User: The target is a bacterial glycoside hydrolase family 65 C-terminal domain-containing protein: MKIRKKTFYGRGDHYNHSGYADLIITGLAGLRPRADNTVEVNPLAPARWDWFCLDNIPYHGKILTIVWDKAGTKFAKGKGLRLFSGSKEIAASASLARITGALV

The starting binder is a nanobody: EVQLVESGGGLVQAGGSLRLSCVASGIDDDPDVLAWYRQPPGNERDWVATIIDDLTRAADSVKGRFTVSRDNAKNTLYLQMNSLEPEDTATYYCWDYDDDIWGQGTLVTVSS

Here is the predicted structure of the unmutated complex.
């Protein structure tokens, strides 16, 4: 309950320092460093979370956003798990799972 | 006011094991997201492992050797560290993401 709201709010309040934001996002986002152009994430979330958003994730000179929206009504970005590079959707899944996309 | 206190650190031989504890006080609700971080001497703080409810994840460098767990009845977060290596030498911190509170740390030294 708290974390789905707090993920948006807490990020804005606590992550003025980019270095620590990267460490926290790696632990929650499941972002695996890769040498190729593939972005791999595997977000950790319990079944009771209806939605979350992890934004401002720096990766290889780009900014990633990870959105989970069970009903598709919270973020207006579509239902399910979605990965963005900037404003461009690069991967999606109907369920919370490991996903990959081409970095752009 | 939430406070976190780590314990269980110490000097251990390479290949040995330690279990770290993080006891939380001042909690109204059980935190959703808890984590362990470590700071090797002279380096930045690195992520070690995260637990959300009963789901866990660990950094690749410690996967298979370190296990995070929690006991909500005791308000305690654990880190079981096996097959310790000298590179695991660090001050280990627990972190409550929900409240943005860090513990004071417990030192682990792994000798070769």
């Amino acid at each position: 309950m708290k974390i789905r709201k707090k993920t948006f709010y807490g990020r804005g309040d606590h992550y003025n320092h980019s270095g620590y934001a990267d460490l926290i996002i790696t632990g929650l986002a499941g972002l695996r460093p890769r040498a190729d152009n593939t972005v791999e994430v595997n977000p950790l979330a319990p079944a009771r979370w209806d939605w979350f958003c992890l934004d401002n994730i720096p990766y290889h000179g780009k900014i990633l956003t990870i959105v989970w929206d069970k009903a598709g009504t919270k973020f207006a970005k579509g239902k399910g798990l979605r990965l963005f590079s900037g404003s461009k959707e690069i991967a999606a899944s109907a369920s919370l799972a490991r996903i990959t996309g081409a970095l752009v | 006011e939430v406070q976190l206190v780590e314990s269980g650190g110490g000097l251990v031989q390479a290949g040995g094991s330690l279990r770290l504890s993080c006891v939380a006080s001042g909690i109204d609700d059980d935190p959703d997201v808890l984590a362990w971080y470590r700071q090797p001497p002279g380096n930045e703080r690195d992520w070690v492992a995260t637990i959300i409810d009963d789901l866990t994840r660990a950094a690749d460098s410690v996967k298979g050797r370190f296990t995070v767990s929690r006991d909500n009845a005791k308000n305690t977060l654990y880190l079981q560290m096996n097959s310790l290596e000298p590179e695991d030498t660090a001050t280990y911190y627990c972190w409550d993401y929900d409240d943005d509170i860090w513990g004071q740390g417990t030192l682990v030294t792994v000798s070769s």

Where do they meet?

Reply: The nanobody covers a hydrophobic patch including target Leu23, Ile24, Leu28, Leu44, Pro46 and Trp49, with target Arg48 alongside. Numbering is sequential along each chain, not an antibody scheme. All structures and outcomes here are computed, with nothing measured in a lab.

User: If we swap in Thr50 to Ser, Leu55 to Phe and Asp98 to Glu, does the binder's predicted hold change?

Reply: Yes, it is predicted to lose hold. In the parent, meaning the best design so far, Leu55 rests against target Leu44, Ala45 and Pro46, while the other two only graze the target. The mutant has no reliable pose, so the cause is unclear.

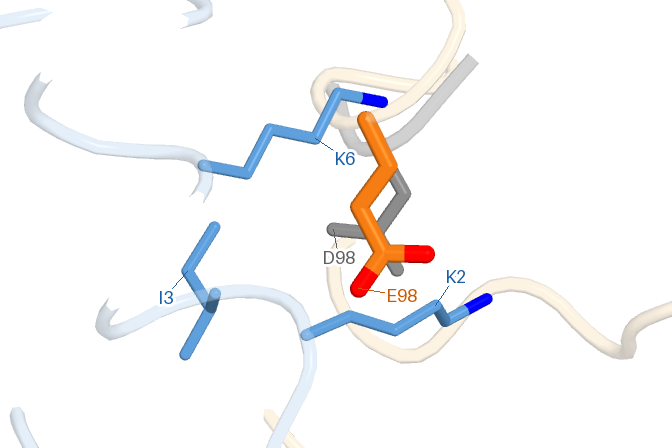
Asp98 to Glu, overlaid on the parent's pose near target Lys2, Ile3 and Lys6, with the old side chain gray, the new orange and target residues blue. Dashes in these pictures mark polar contacts in a single prediction; the text goes by what most predictions agree on, which may be fewer bonds.

User: True or false: Val33 to Tyr, Thr56 to Val and Asp98 to Ile strengthen predicted binding.

Reply: False; predicted binding weakens. Val33 lies against target Trp49, where tyrosine may be too bulky, but three substitutions and an uncertain pose leave that a guess.

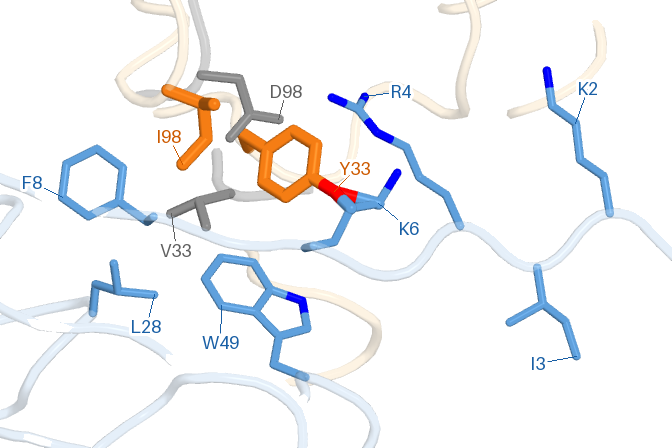
Val33 to Tyr and Asp98 to Ile, with target Lys6, Phe8 and Trp49.

User: With Val33 to Ile, Ala58 to Tyr and Tyr97 to Phe, is the modelled binder less sticky?

Reply: Yes, it is predicted to be less sticky. The parent's Val33 touches target Trp49, and its Tyr97 meets target Ile24 and Leu28; Ala58 has no steady partner. The mutant cannot be placed confidently, so contacts do not explain the loss.

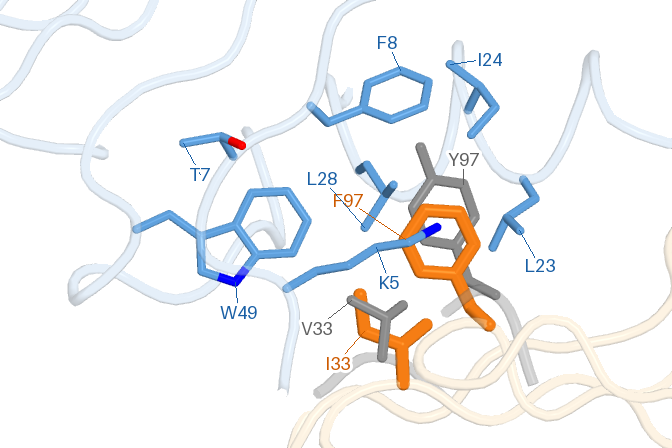
Tyr97 to Phe and Val33 to Ile, with target Ile24, Leu28 and Trp49.

User: Any predicted binding penalty from Asp32 to Ile?

Reply: Yes, a predicted penalty. Asp32, in CDR1, forms a salt bridge with target Arg48, which isoleucine cannot do. Losing that pairing probably matters, though the mutant gives no dependable pose.

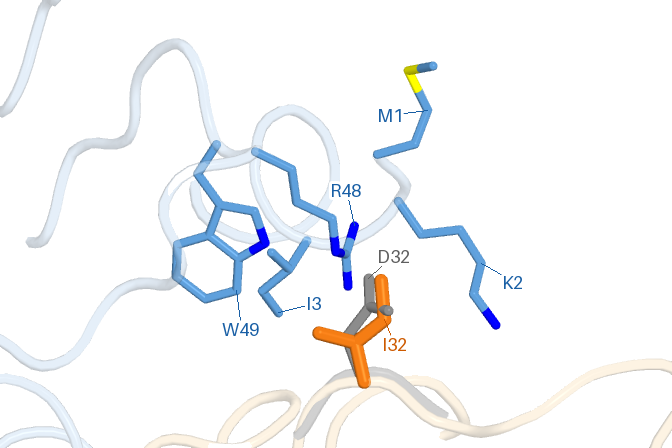
Asp32 to Ile, overlaid on the parent's pose near target Arg48 and Trp49.

User: Does Ile52 to Val change the predicted hold?

Reply: Yes, it is predicted to hold better, and becomes the parent. This CDR2 residue keeps target Leu44, Pro46 and Trp49 but gives up target Leu28. Binder Thr50 now reaches target Leu44 and binder Arg57 hydrogen-bonds to the target's Thr26 backbone, while binder Tyr97 leaves target Ile24. The smaller side chain may let its neighbours settle closer.

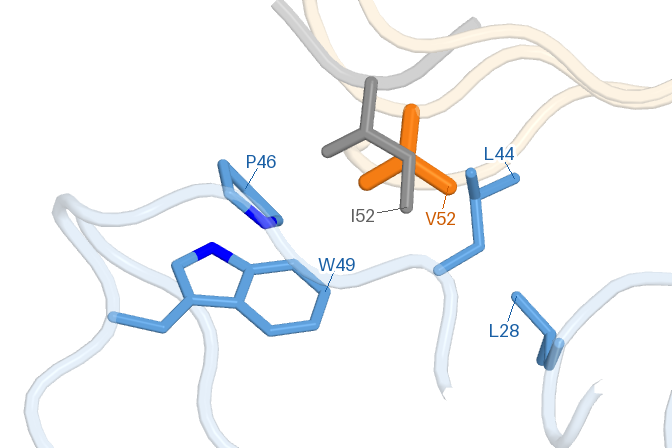
Ile52 to Val, with target Leu28, Leu44, Pro46 and Trp49.

User: True or false: Pro31 to Asp with Asp32 to Glu strengthens predicted binding.

Reply: True, predicted binding improves, and both carry forward. Pro31 has no steady contact, whereas Asp31 forms a salt bridge with target Arg48, touches and hydrogen-bonds to target Trp49, and makes a backbone hydrogen bond to target Lys6. Position 32 gives up target Arg4, Arg48 and Trp49, only brushing Lys6. The acidic anchor appears to move to a better position.

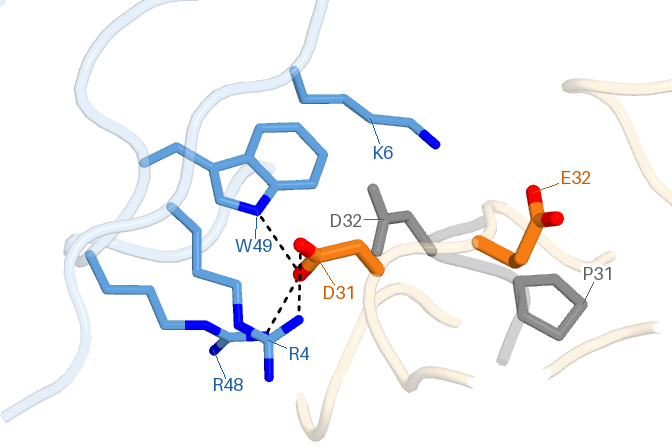
Pro31 to Asp and Asp32 to Glu, with the old binder overlaid on the new pose near target Arg48 and Trp49.

User: With Asp30 to Glu, Leu55 to Phe, Arg57 to Lys and Tyr97 to Phe, is the modelled binder less sticky?

Reply: Yes, far less sticky in the prediction, with no reliable pose. The parent's Arg57 hydrogen-bonds to the backbone of target Gly27 and Asn42, which lysine may struggle to bridge. The other substitutions also alter contacting residues, so none takes the blame alone.

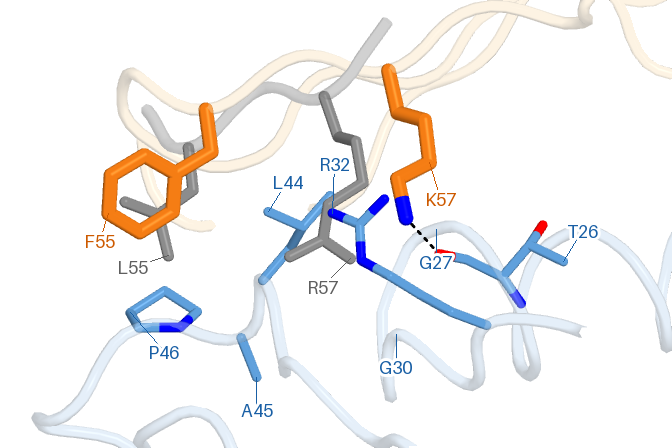
Arg57 to Lys and Leu55 to Phe, with target Gly27, Leu44 and Pro46.

User: Any predicted penalty from Asp30 to Arg?

Reply: Essentially none is predicted, and no bonus either, so the parent stays. A salt bridge with target Arg48 becomes a glancing contact. It may be dispensable because binder Asp31 also pairs with that arginine.

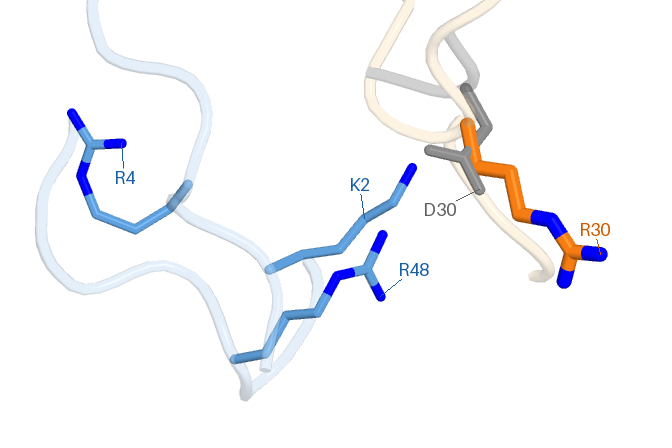
Asp30 to Arg, with target Lys2, Arg4 and Arg48.

User: If we swap in Asp30 to Arg, Val33 to Ile, Tyr97 to Leu and Asp100 to Lys, does the predicted hold differ?

Reply: Yes, it is predicted to hold better, making this the parent. Ile33 keeps target Phe8 and Leu28 and adds Lys6. In CDR3, Leu97 trades target Ile24 for Tyr20 and Leu23, and Lys100 gains target Tyr15. Binder Asp29 gains salt bridges with target Lys2 and Arg4. Together these may outweigh placing Arg30 against the like-charged target Arg48.

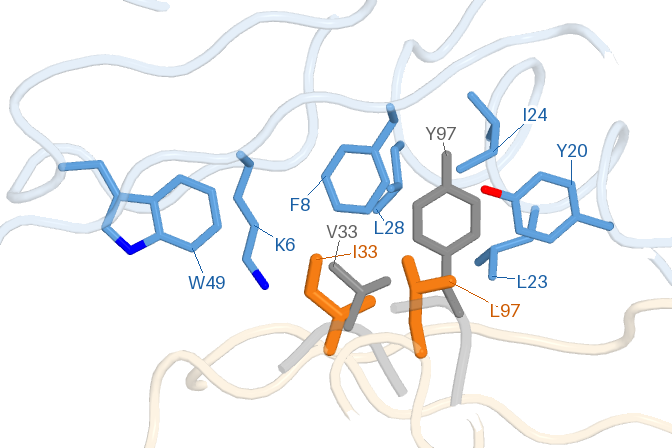
Tyr97 to Leu and Val33 to Ile, with target Phe8, Tyr20, Leu23 and Leu28.

User: True or false: Leu55 to Tyr strengthens predicted binding.

Reply: False; predicted binding gets weaker. Tyrosine keeps target Leu44 and Pro46 but loses Ala45, and contacts elsewhere with target Lys2, Lys6 and His17 are lost. The larger ring probably fits this loop less well and shifts the binder.

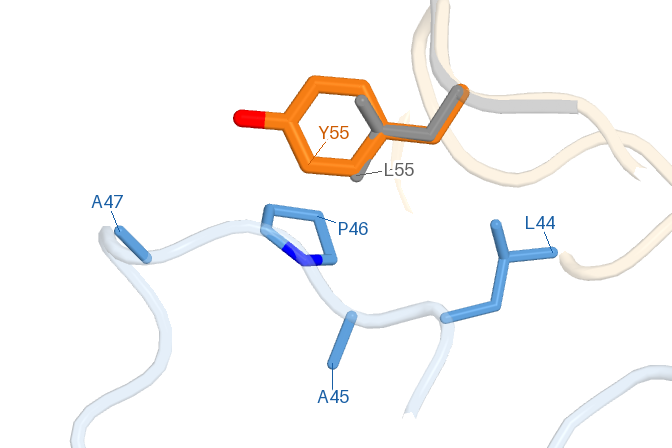
Leu55 to Tyr, with target Leu44, Ala45 and Pro46.

User: Do Asp31 to Tyr, Ile33 to Asp, Leu55 to Tyr and Arg57 to Leu make the modelled binder less sticky?

Reply: Yes, predicted binding falls sharply, and no pose is trustworthy. The mutant removes the side chains bonding to target Trp49, Gly27 and Asn42, puts a charge where Ile33 meets target Phe8 and Leu28, and repeats the unfavourable Tyr55. Any of these could contribute.

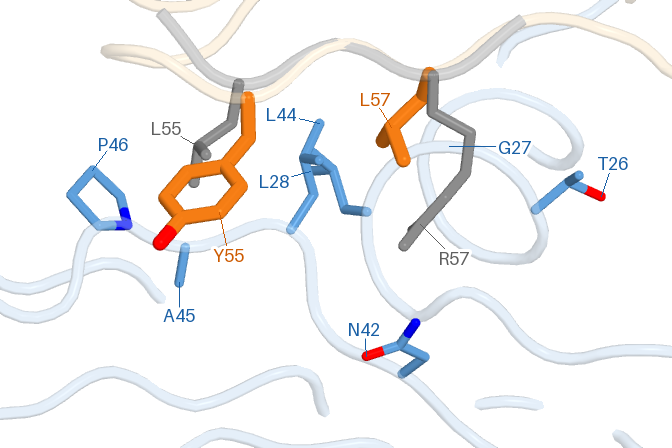
Arg57 to Leu and Leu55 to Tyr, overlaid on the parent's pose near target Gly27, Asn42 and Leu44.

User: Any predicted penalty from Asp28 to Leu, Arg30 to Glu and Asp99 to Arg?

Reply: None; it is a predicted bonus, and all three carry forward. Glu30 only skims target Arg48 but plausibly relieves repulsion, while binder positions 28 and 99 have no steady contact before or after. Binder Ile33, Trp95 and Leu97 gain target Lys5, Tyr15 and Ile3 respectively, as binder Asp29 loses its salt bridges. The contacts do not single out a cause.

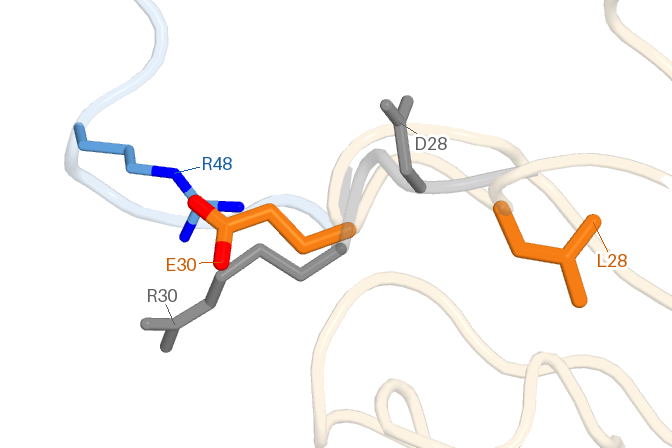
Arg30 to Glu and Asp28 to Leu, with target Arg48.

User: With Ala35 to Leu, Thr50 to Ser and Thr56 to Leu swapped in, does the predicted hold change?

Reply: Yes, it is predicted to lose much of its hold. Serine lacks the methyl group of Thr50, which sits against target Leu23 and Leu44. Ala35 and Thr56 lightly touch that same patch, so leucines might crowd it, but there is no reliable pose to check.

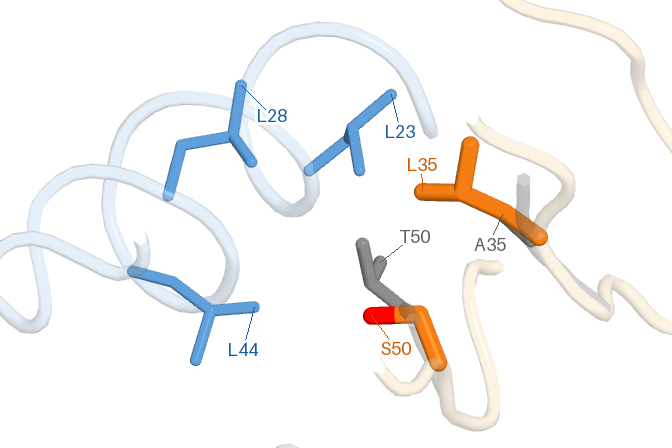
Thr50 to Ser and Ala35 to Leu, overlaid on the parent's pose near target Leu23, Leu28 and Leu44.

User: True or false: Asp31 to Phe, Ile33 to Trp, Thr50 to Leu and Leu97 to Trp strengthen predicted binding.

Reply: False; predicted binding is far weaker. Trp33 and Leu50 spread across the hydrophobic patch, and Trp97 meets target Tyr20 and Ile24. However, Phe31 merely leans on target Arg48, without the aspartate's salt bridge or hydrogen bonds. Added bulk apparently cannot replace those polar links.

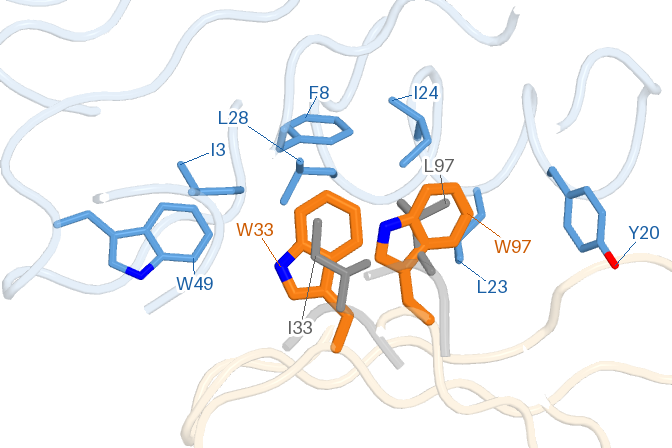
Leu97 to Trp and Ile33 to Trp, with target Phe8, Tyr20, Ile24 and Trp49.

User: With Asp31 to Val and Arg57 to Lys, is the modelled binder less sticky?

Reply: Yes, it is predicted to be far less sticky, with no dependable pose. Valine cannot reproduce the aspartate's bonds to target Arg48 and Trp49, and lysine may not span the backbone of target Gly27 and Asn42. Either or both could be responsible.

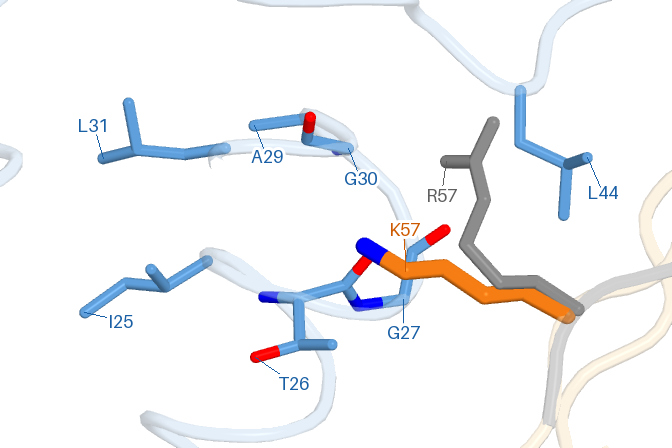
Arg57 to Lys, overlaid on the parent's pose near target Gly27, Gly30 and Leu44.

User: Any predicted penalty from Ile33 to Leu, Leu55 to Val, Arg57 to Phe and Asp98 to Tyr?

Reply: Yes, a large predicted penalty. Phenylalanine cannot supply Arg57's hydrogen bonds, tyrosine cannot keep Asp98's salt bridge with target Lys5, and two hydrophobic contact residues change shape. With the pose uncertain, these remain possible causes.

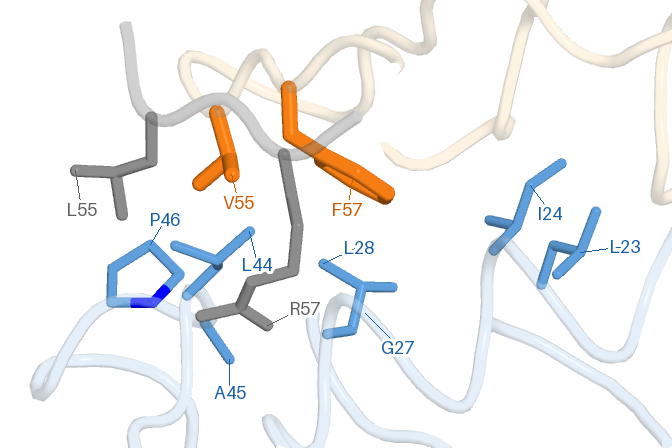
Arg57 to Phe and Leu55 to Val, with target Gly27, Leu44 and Pro46.

User: Which design comes out best?

Reply: The parent that gains Leu28, Glu30 and Arg99, on top of Asp31, Glu32, Ile33, Val52, Leu97 and Lys100. It is predicted to bind far better than the start, with a confidently modelled interface: EVQLVESGGGLVQAGGSLRLSCVASGILDEDEILAWYRQPPGNERDWVATIVDDLTRAADSVKGRFTVSRDNAKNTLYLQMNSLEPEDTATYYCWDLDRKIWGQGTLVTVSS

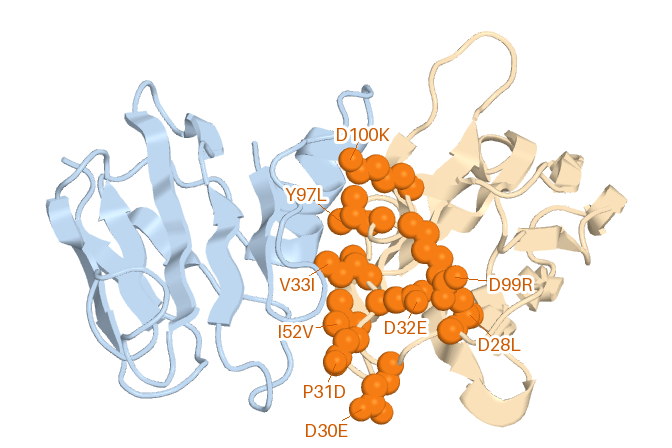
The final complex, with the target pale blue, the binder pale orange and side chains that differ from the start as orange spheres.

User: What does this target want from a binder?

Reply: The predictions favor modestly sized side chains on its hydrophobic patch. Binder Val52 suits target Pro46 and Trp49, and binder Leu55 suits target Leu44 through Pro46, both supported by single substitutions. Ile33, Thr50 and Leu97 extend the binder's packing, though their evidence comes from combined changes. Its framework Tyr37 and Trp47 cover the target helix around Gly19 and Leu23.

Around that patch, they favor polar anchors: binder Asp31 and Asp53 at target Arg48, binder Arg57 on the backbone of target Gly27 and Asn42, and binder Asp98 at target Lys5. Binder position 30 tolerates either charge. They disfavor tyrosine at 55, isoleucine in place of the starting Asp32, and several bulky additions at once. Asp31 and Arg57 are best kept, since every mutant replacing either is predicted to bind far worse, although neither is replaced alone.